# Designing an antibody Fv against a bacterial dihydrolipoamide acyltransferase

The target comes from the dihydrolipoamide acyltransferase component of a bacterial branched-chain alpha-keto acid dehydrogenase complex. The site spans strands and loops, mixing hydrophobic side chains, acidic groups and exposed backbone.

Target sequence: MPKWGMTMQEGTLAGWEVAVGDSVDEGQPLAAVSTDKVDSDVEAPVSGTVTEICVEKGASVAVGTVLCRIETA

Starting heavy and light variable domains: VH: EVQLVESGPALVKPTQTLTLTCSFSGFSLSTNGLGVSWIRQPPGKALEWLALIFSTDSSDYITYSSSLKTRLTISKDTSKSQVVLTMTNMDPVDTATYYCARVYIERGFGRIYFDLWGRGTLVTVSS VL: QPVLTQPPSASGTPGQRVTISCSGSSSNIERYGVSWYQQVPGTAPKLLIYGDNKRPSGVPDRFSGSKSATSASLAISGLQSEDEADYYCAARLNIYTASLVFGGGTKLTVL

A model of the two together, with the target as the first chain:
């Protein structure tokens, strides 16, 4: 079942810690979003495999933007 | 006992579609991080990666060489332990030995490598 | 420009140490390193080095790998006549797709 890595802050996607095909654990950092007030990590909501990276480094993102897809067991 | 074997036509005419089958044994594509890839090698030339497929829990992940992606289709048949590659609009420059190989994607780093190769099958494209 | 560049040939005498380079970019080599493959003429390639410097079972420890920001190197110490083969590096291209490329290959001659 697919799950989504999703930002809870607007800002700029600062970078990725994972690549398509990576296995990740729940809570593992996936990406960082830079804002004018704070930097925040987007963490994996479940353990699984990253199957898509939806947003490139440097892109502007809004609250609730889906950043990547994770397929679970 | 783990092995992969390529099969398909030895001779294809220009413009025809090539269909190659990779029959494998001793492992399952449902194992985390395992997949199958196709690589070719024109006579006397370098290896060229073509495509890979690996299974996720709910579907398959597929990717193709960017220069050839409009001509390639990869699929699996789990009931037969086979992976199939088709390549459309064959041309004499596509003459090569075609290999299938088991591919791993390394956890945490996303590195990709081929740990076991088939013997290869020569496909000649000629009028 | 090829994404990964290898010298087309290398040579050495038995017992010597030989290195084979694989030049790329920081976006592929620094991030992912390379894997190395040996292809004896007339045979399929086999995996020689993967990960940072890991060897599959059956590969002697005289084969080793290293990398820097934009290049990787395969080292063969104690060169033997059976090491005469073609050697290929391969690297992942980017994070967005599980795609990769091979180097052009290096023909190693044992004199």

Numbering is sequential along each chain. Every structure and outcome here is computed, and none rests on a binding measurement. Each mutant is compared with the baseline, the best design so far.

## Mutant 1

Q: What does heavy Ser59Thr + heavy Arg107Ser + light Arg92Gly do?

A: It is computed to be unfavorable, with no reliable pose. In the baseline, heavy Arg107 (CDR-H3) forms a salt bridge with target Asp25, light Arg92 (CDR-L3) hydrogen-bonds to the target Val20 backbone, and heavy Ser59 grazes target Glu71. Losing both arginines probably removes polar anchors.

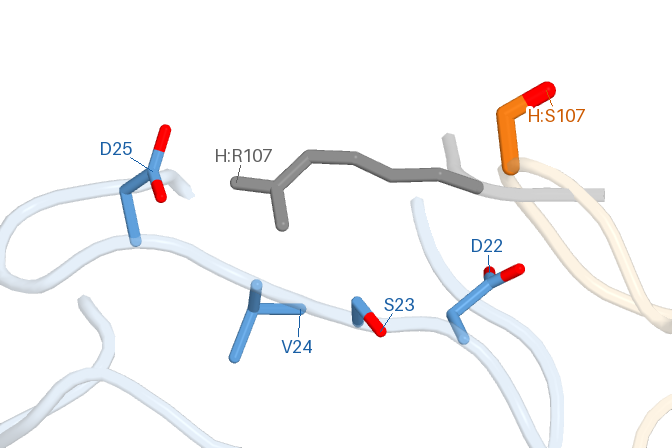
Heavy Arg107Ser overlaid on the baseline pose near target Ser23 and Asp25, with the old side chain gray, the new orange and the target blue. Dashes in these pictures mark polar contacts in a single prediction; only those that persist from model to model count as bonds in the text.

## Mutant 2

Q: How does heavy Gly110Ser + light Tyr96Gly fare?

A: The pair is computed to be unfavorable, and its placement is uncertain. Heavy Gly110 normally makes a backbone hydrogen bond to target Asp22, while light Tyr96 lies against target Ile53 and Glu56. Glycine cannot replace that ring, though either substitution could be responsible.

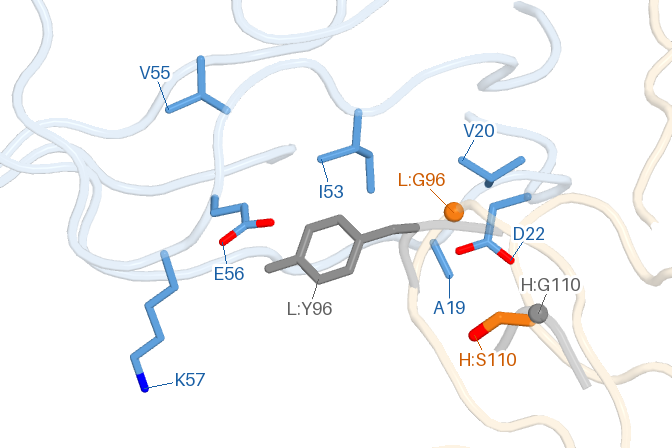
Light Tyr96Gly + heavy Gly110Ser on the baseline pose, near target Asp22, Ile53 and Glu56.

## Mutant 3

Q: What happens with heavy Gly108Lys?

A: This substitution is computed to be unfavorable. The glycine only brushes target Asp22 and Ser23, yet lysine leaves no dependable pose despite the nearby acid. CDR-H3 may need glycine's small size or backbone freedom here.

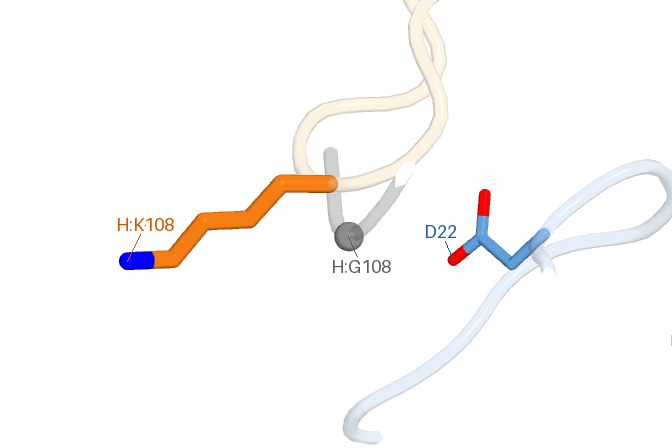
Heavy Gly108Lys beside target Asp22.

## Mutant 4

Q: What about heavy Thr56Ile + heavy Glu106Arg + light Arg31Val?

A: Together they are computed to be unfavorable, leaving the pose unresolved. Heavy Thr56 (CDR-H2) rests on target Glu71 in the baseline. Heavy Glu106 grazes target Asp22, and light Arg31 skims target Trp16, Glu17 and Val18. These contacts do not reveal the cause.

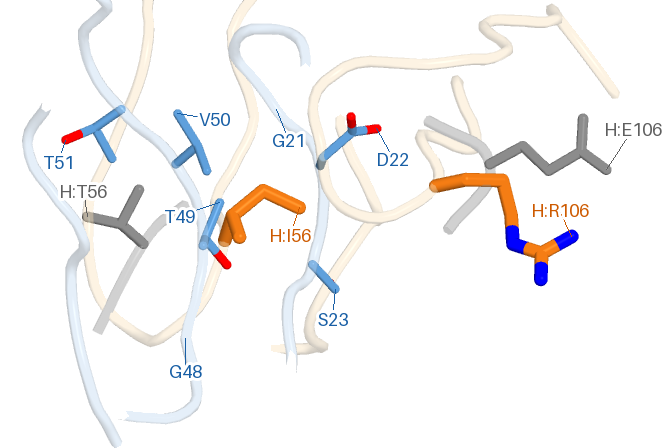
Heavy Glu106Arg + heavy Thr56Ile on the baseline pose, near target Asp22 and Thr49.

## Mutant 5

Q: How does heavy Phe54Trp + heavy Thr56Asn + light Tyr32Arg compare?

A: The combination is computed to be unfavorable and cannot be placed reliably. The original heavy Phe54 covers target Gly21, heavy Thr56 meets target Glu71, and light Tyr32 brushes target Ala19. Tryptophan might crowd Gly21, but its effect is not isolated.

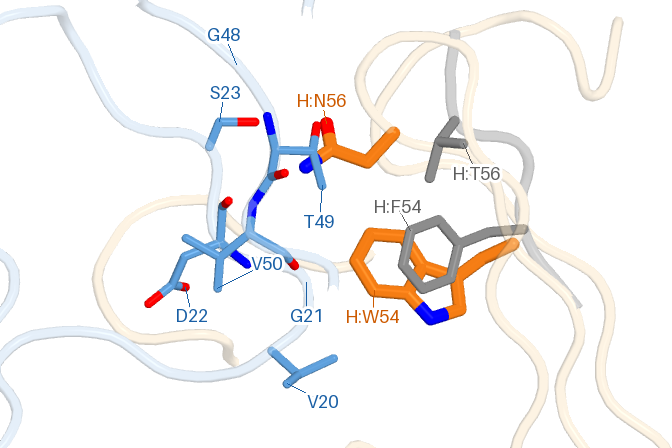
Heavy Thr56Asn + heavy Phe54Trp on the baseline pose, near target Gly21 and Thr49.

## Mutant 6

Q: What follows from heavy Arg107Asn + heavy Gly108Lys?

A: This mutant is computed to be unfavorable, with no trustworthy pose. Neutral asparagine cannot reproduce the salt bridge to target Asp25. However, heavy Gly108Lys, beside target Asp22, is unfavorable alone and could account for the result.

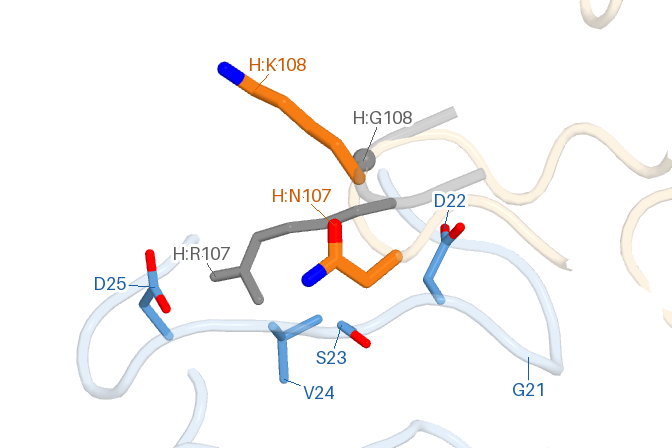
Heavy Arg107Asn + heavy Gly108Lys on the baseline pose, near target Asp22 and Asp25.

## Mutant 7

Q: What does heavy Ser58Arg + heavy Tyr61His + heavy Phe109Trp do?

A: The set is computed to be unfavorable, and its position is unclear. In the baseline, heavy Ser58 hydrogen-bonds to target Glu71, heavy Tyr61 leans on target Val20, and heavy Phe109 grazes target Asp22. Arginine may be too long for serine's place, or histidine too polar for the valine.

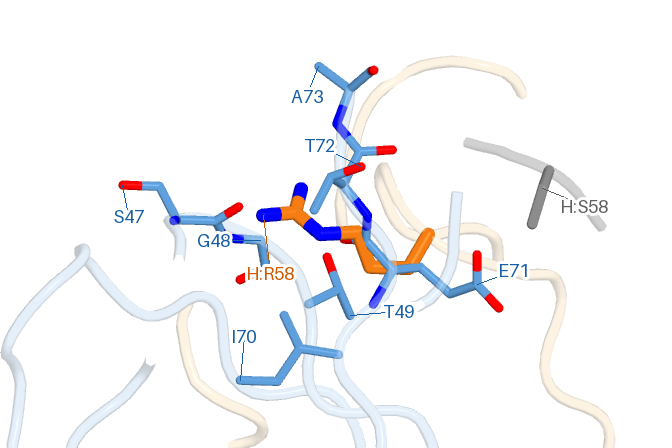
Heavy Ser58Arg on the baseline pose, near target Thr49 and Glu71.

## Mutant 8

Q: What happens with light Arg31Met?

A: This substitution is computed to be favorable and is carried into the baseline. The CDR-L1 arginine only skims target Trp16, Glu17 and Val18, and methionine makes no persistent target contact. The contacts here do not explain the gain, which may be indirect.

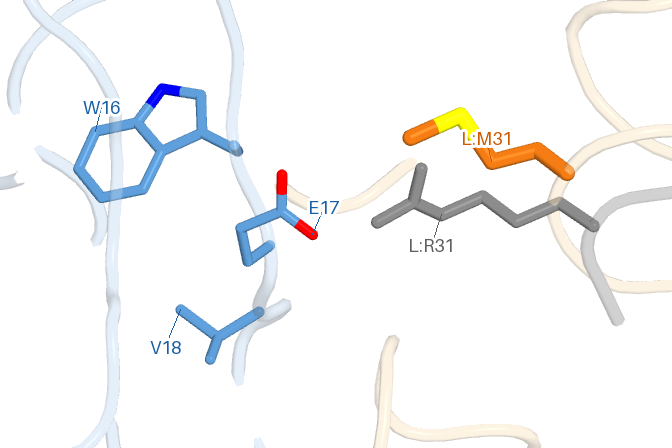
Light Arg31Met near target Trp16, Glu17 and Val18.

## Mutant 9

Q: How does heavy Thr56Tyr + heavy Phe109Leu + light Tyr96His fare?

A: It is computed to be strongly unfavorable, with no reliable pose. In the current baseline, heavy Thr56 touches target Thr49 and Glu71, and heavy Phe109 touches target Glu17. Light Tyr96 now also hydrogen-bonds to the target Lys57 backbone, which the shorter histidine may not reach.

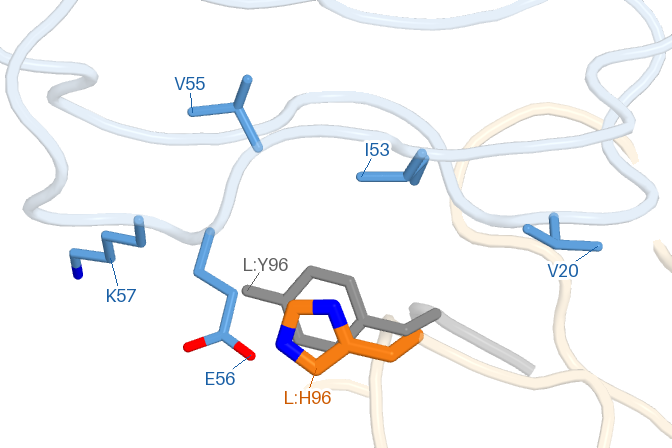
Light Tyr96His on the baseline pose, near target Ile53, Glu56 and Lys57.

## Mutant 10

Q: What about heavy Thr56Val + heavy Asp57Ser + heavy Arg107Lys?

A: The trio is computed to be favorable, and all three join the baseline. Heavy Val56, shaped like threonine but nonpolar, adds target Thr51 to its contacts with Thr49 and Glu71. Heavy Ser57 hydrogen-bonds to the target Thr72 backbone, where aspartate rested on Ala73, and removes a negative charge near target Glu71. Heavy Lys107 keeps the contact with target Ser23 and the Asp25 salt bridge. Their contributions cannot be separated.

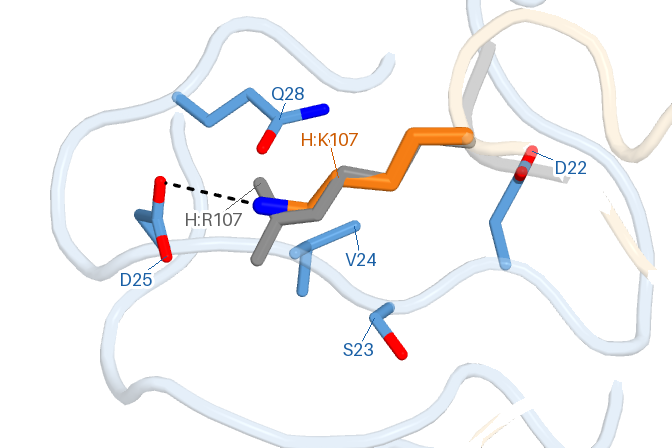
Heavy Arg107Lys near target Ser23 and Asp25.

## Mutant 11

Q: How does heavy Gly108Ala + light Arg92Gln + light Tyr96Trp compare?

A: This combination is computed to be strongly unfavorable, and its pose is uncertain. All three original residues make hydrogen bonds: heavy Gly108 through its backbone to target Asp22, and light Arg92 and Tyr96 to the backbone of target Val20 and Lys57, respectively. Changing size or reach could disturb any of these.

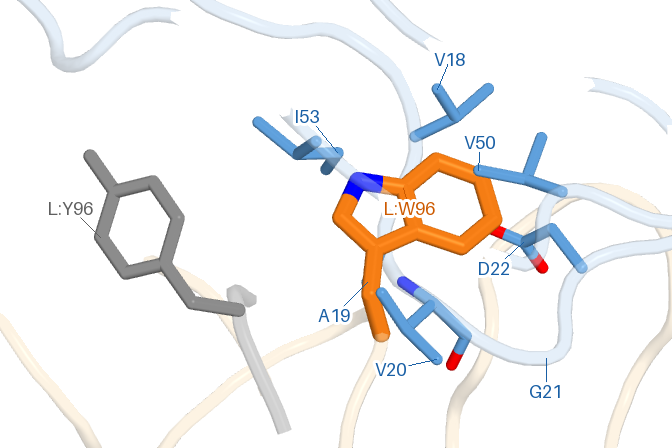
Light Tyr96Trp on the baseline pose, near target Val20 and Ile53.

## Mutant 12

Q: What follows from heavy Phe54Leu + light Tyr96Gln?

A: The pair is computed to be markedly unfavorable. Heavy Leu54 only grazes target Gly21, which phenylalanine covered. Light Gln96 brushes target Val20 and Glu56, losing the Ile53 packing and the Lys57 hydrogen bond. Both smaller side chains appear to leave gaps.

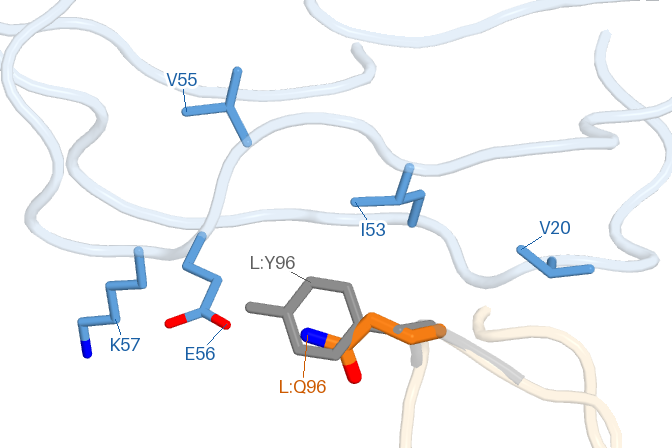
Light Tyr96Gln near target Val20, Ile53, Glu56 and Lys57.

## Mutant 13

Q: What does heavy Ser57Lys + heavy Ile105Lys do?

A: It is computed to be strongly unfavorable, with no dependable placement. Heavy Ser57 normally bonds to the target Thr72 backbone, and heavy Ile105 sits against target Gly21. Long, charged lysines may suit neither close contact, even on an acidic target.

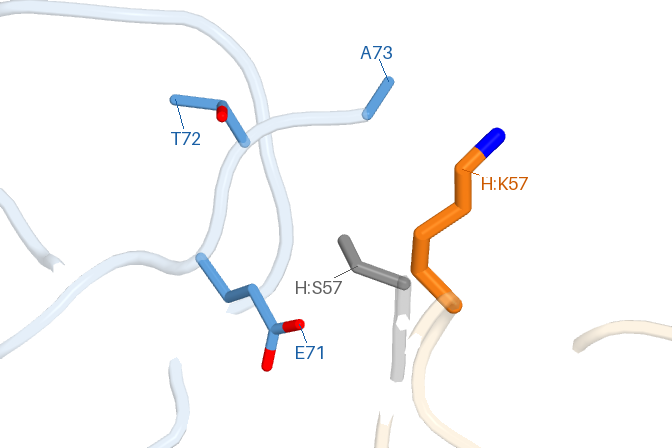
Heavy Ser57Lys near target Glu71, Thr72 and Ala73.

## Mutant 14

Q: What happens with heavy Tyr61Ile + heavy Phe109Lys?

A: The pair is computed to be favorable, and both enter the baseline. Heavy Ile61 maintains the hydrophobic contact with target Val20. Heavy Lys109 keeps the backbone hydrogen bond to target Asp22 but gives up packing on Glu17, and heavy Phe54 loses its packing on target Gly21. These contacts do not explain the gain, though lysine's charge may complement the acidic surroundings.

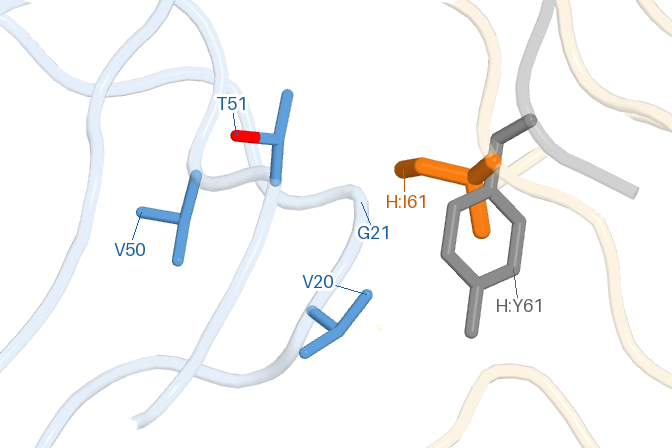
Heavy Tyr61Ile near target Val20 and Gly21.

## Mutant 15

Q: How does heavy Ser58Gly + light Tyr96Met fare?

A: This mutant is computed to be strongly unfavorable. Heavy Gly58 loses the hydrogen bond to target Glu71. Light Met96 still lies against target Ile53 and Glu56 but no longer bonds to the Lys57 backbone. The result suggests that at least one of the two hydroxyls matters.

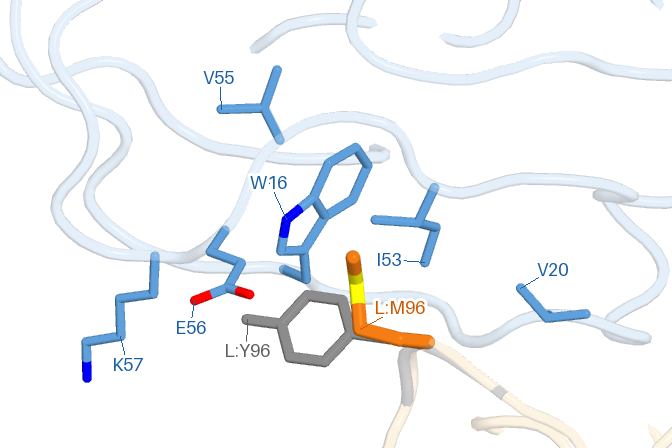
Light Tyr96Met near target Ile53, Glu56 and Lys57.

## Mutant 16

Q: What about heavy Ser57Asp + heavy Ile61Tyr + light Ile95Arg?

A: The set is computed to be markedly unfavorable, leaving the pose unresolved. The heavy substitutions restore the starting residues facing target Thr72 and Val20. Light Ile95 normally nestles against target Trp16, Ala19 and Ile53, with a backbone-to-backbone hydrogen bond to Val20. Arginine probably suits this hydrophobic patch poorly, although the reversions may contribute.

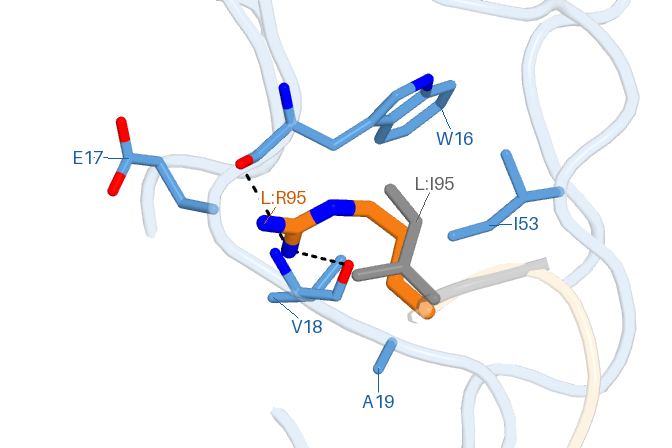
Light Ile95Arg near target Trp16, Ala19 and Ile53.

## The best design and what the target wants

Mutant 14 is the best overall. It is computed to be far more favorable than the start, with a confidently predicted interface. It carries heavy Thr56Val + Asp57Ser + Tyr61Ile + Arg107Lys + Phe109Lys, along with light Arg31Met.

Final sequences: VH: EVQLVESGPALVKPTQTLTLTCSFSGFSLSTNGLGVSWIRQPPGKALEWLALIFSVSSSDIITYSSSLKTRLTISKDTSKSQVVLTMTNMDPVDTATYYCARVYIEKGKGRIYFDLWGRGTLVTVSS VL: QPVLTQPPSASGTPGQRVTISCSGSSSNIEMYGVSWYQQVPGTAPKLLIYGDNKRPSGVPDRFSGSKSATSASLAISGLQSEDEADYYCAARLNIYTASLVFGGGTKLTVL

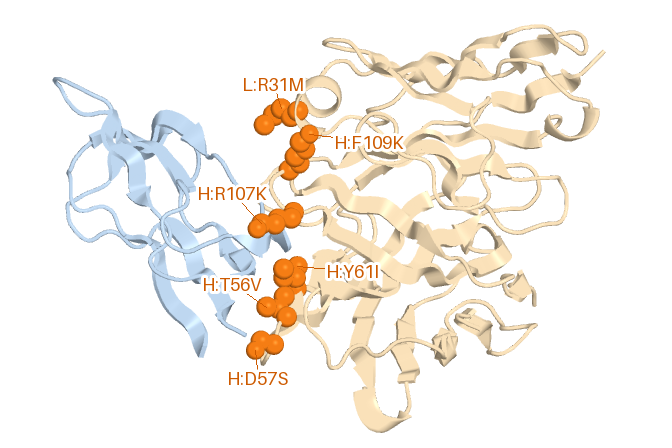
The final complex, with the target pale blue, the binder pale orange and changed side chains as orange spheres.

Most substitutions come in groups, so preferences at single positions remain inferences. In CDR-L3, the predictions favor hydrophobic light Ile95 against target Trp16, Ala19 and Ile53, and light Arg92 donating a hydrogen bond to the target Val20 backbone. Light Tyr96 supplies both a ring for target Ile53 and Glu56 and a hydroxyl for the Lys57 backbone.

In CDR-H3, they favor a positive charge at heavy 107 for target Asp25, and nonpolar heavy Ile105 over target Gly21. Heavy Gly108, Lys109 and Gly110 present their backbone to target Asp22.

In CDR-H2, they favor compact nonpolar side chains at heavy 56 and 61, facing target Thr49, Thr51 and Val20. Small hydroxyl-bearing residues suit heavy 57 and 58, facing target Thr72 and Glu71.

The predictions argue against replacing the glycines at heavy 108 and 110, exchanging light Tyr96, neutralizing heavy 107, or putting long charged side chains into close or hydrophobic contacts simply because the target is acidic.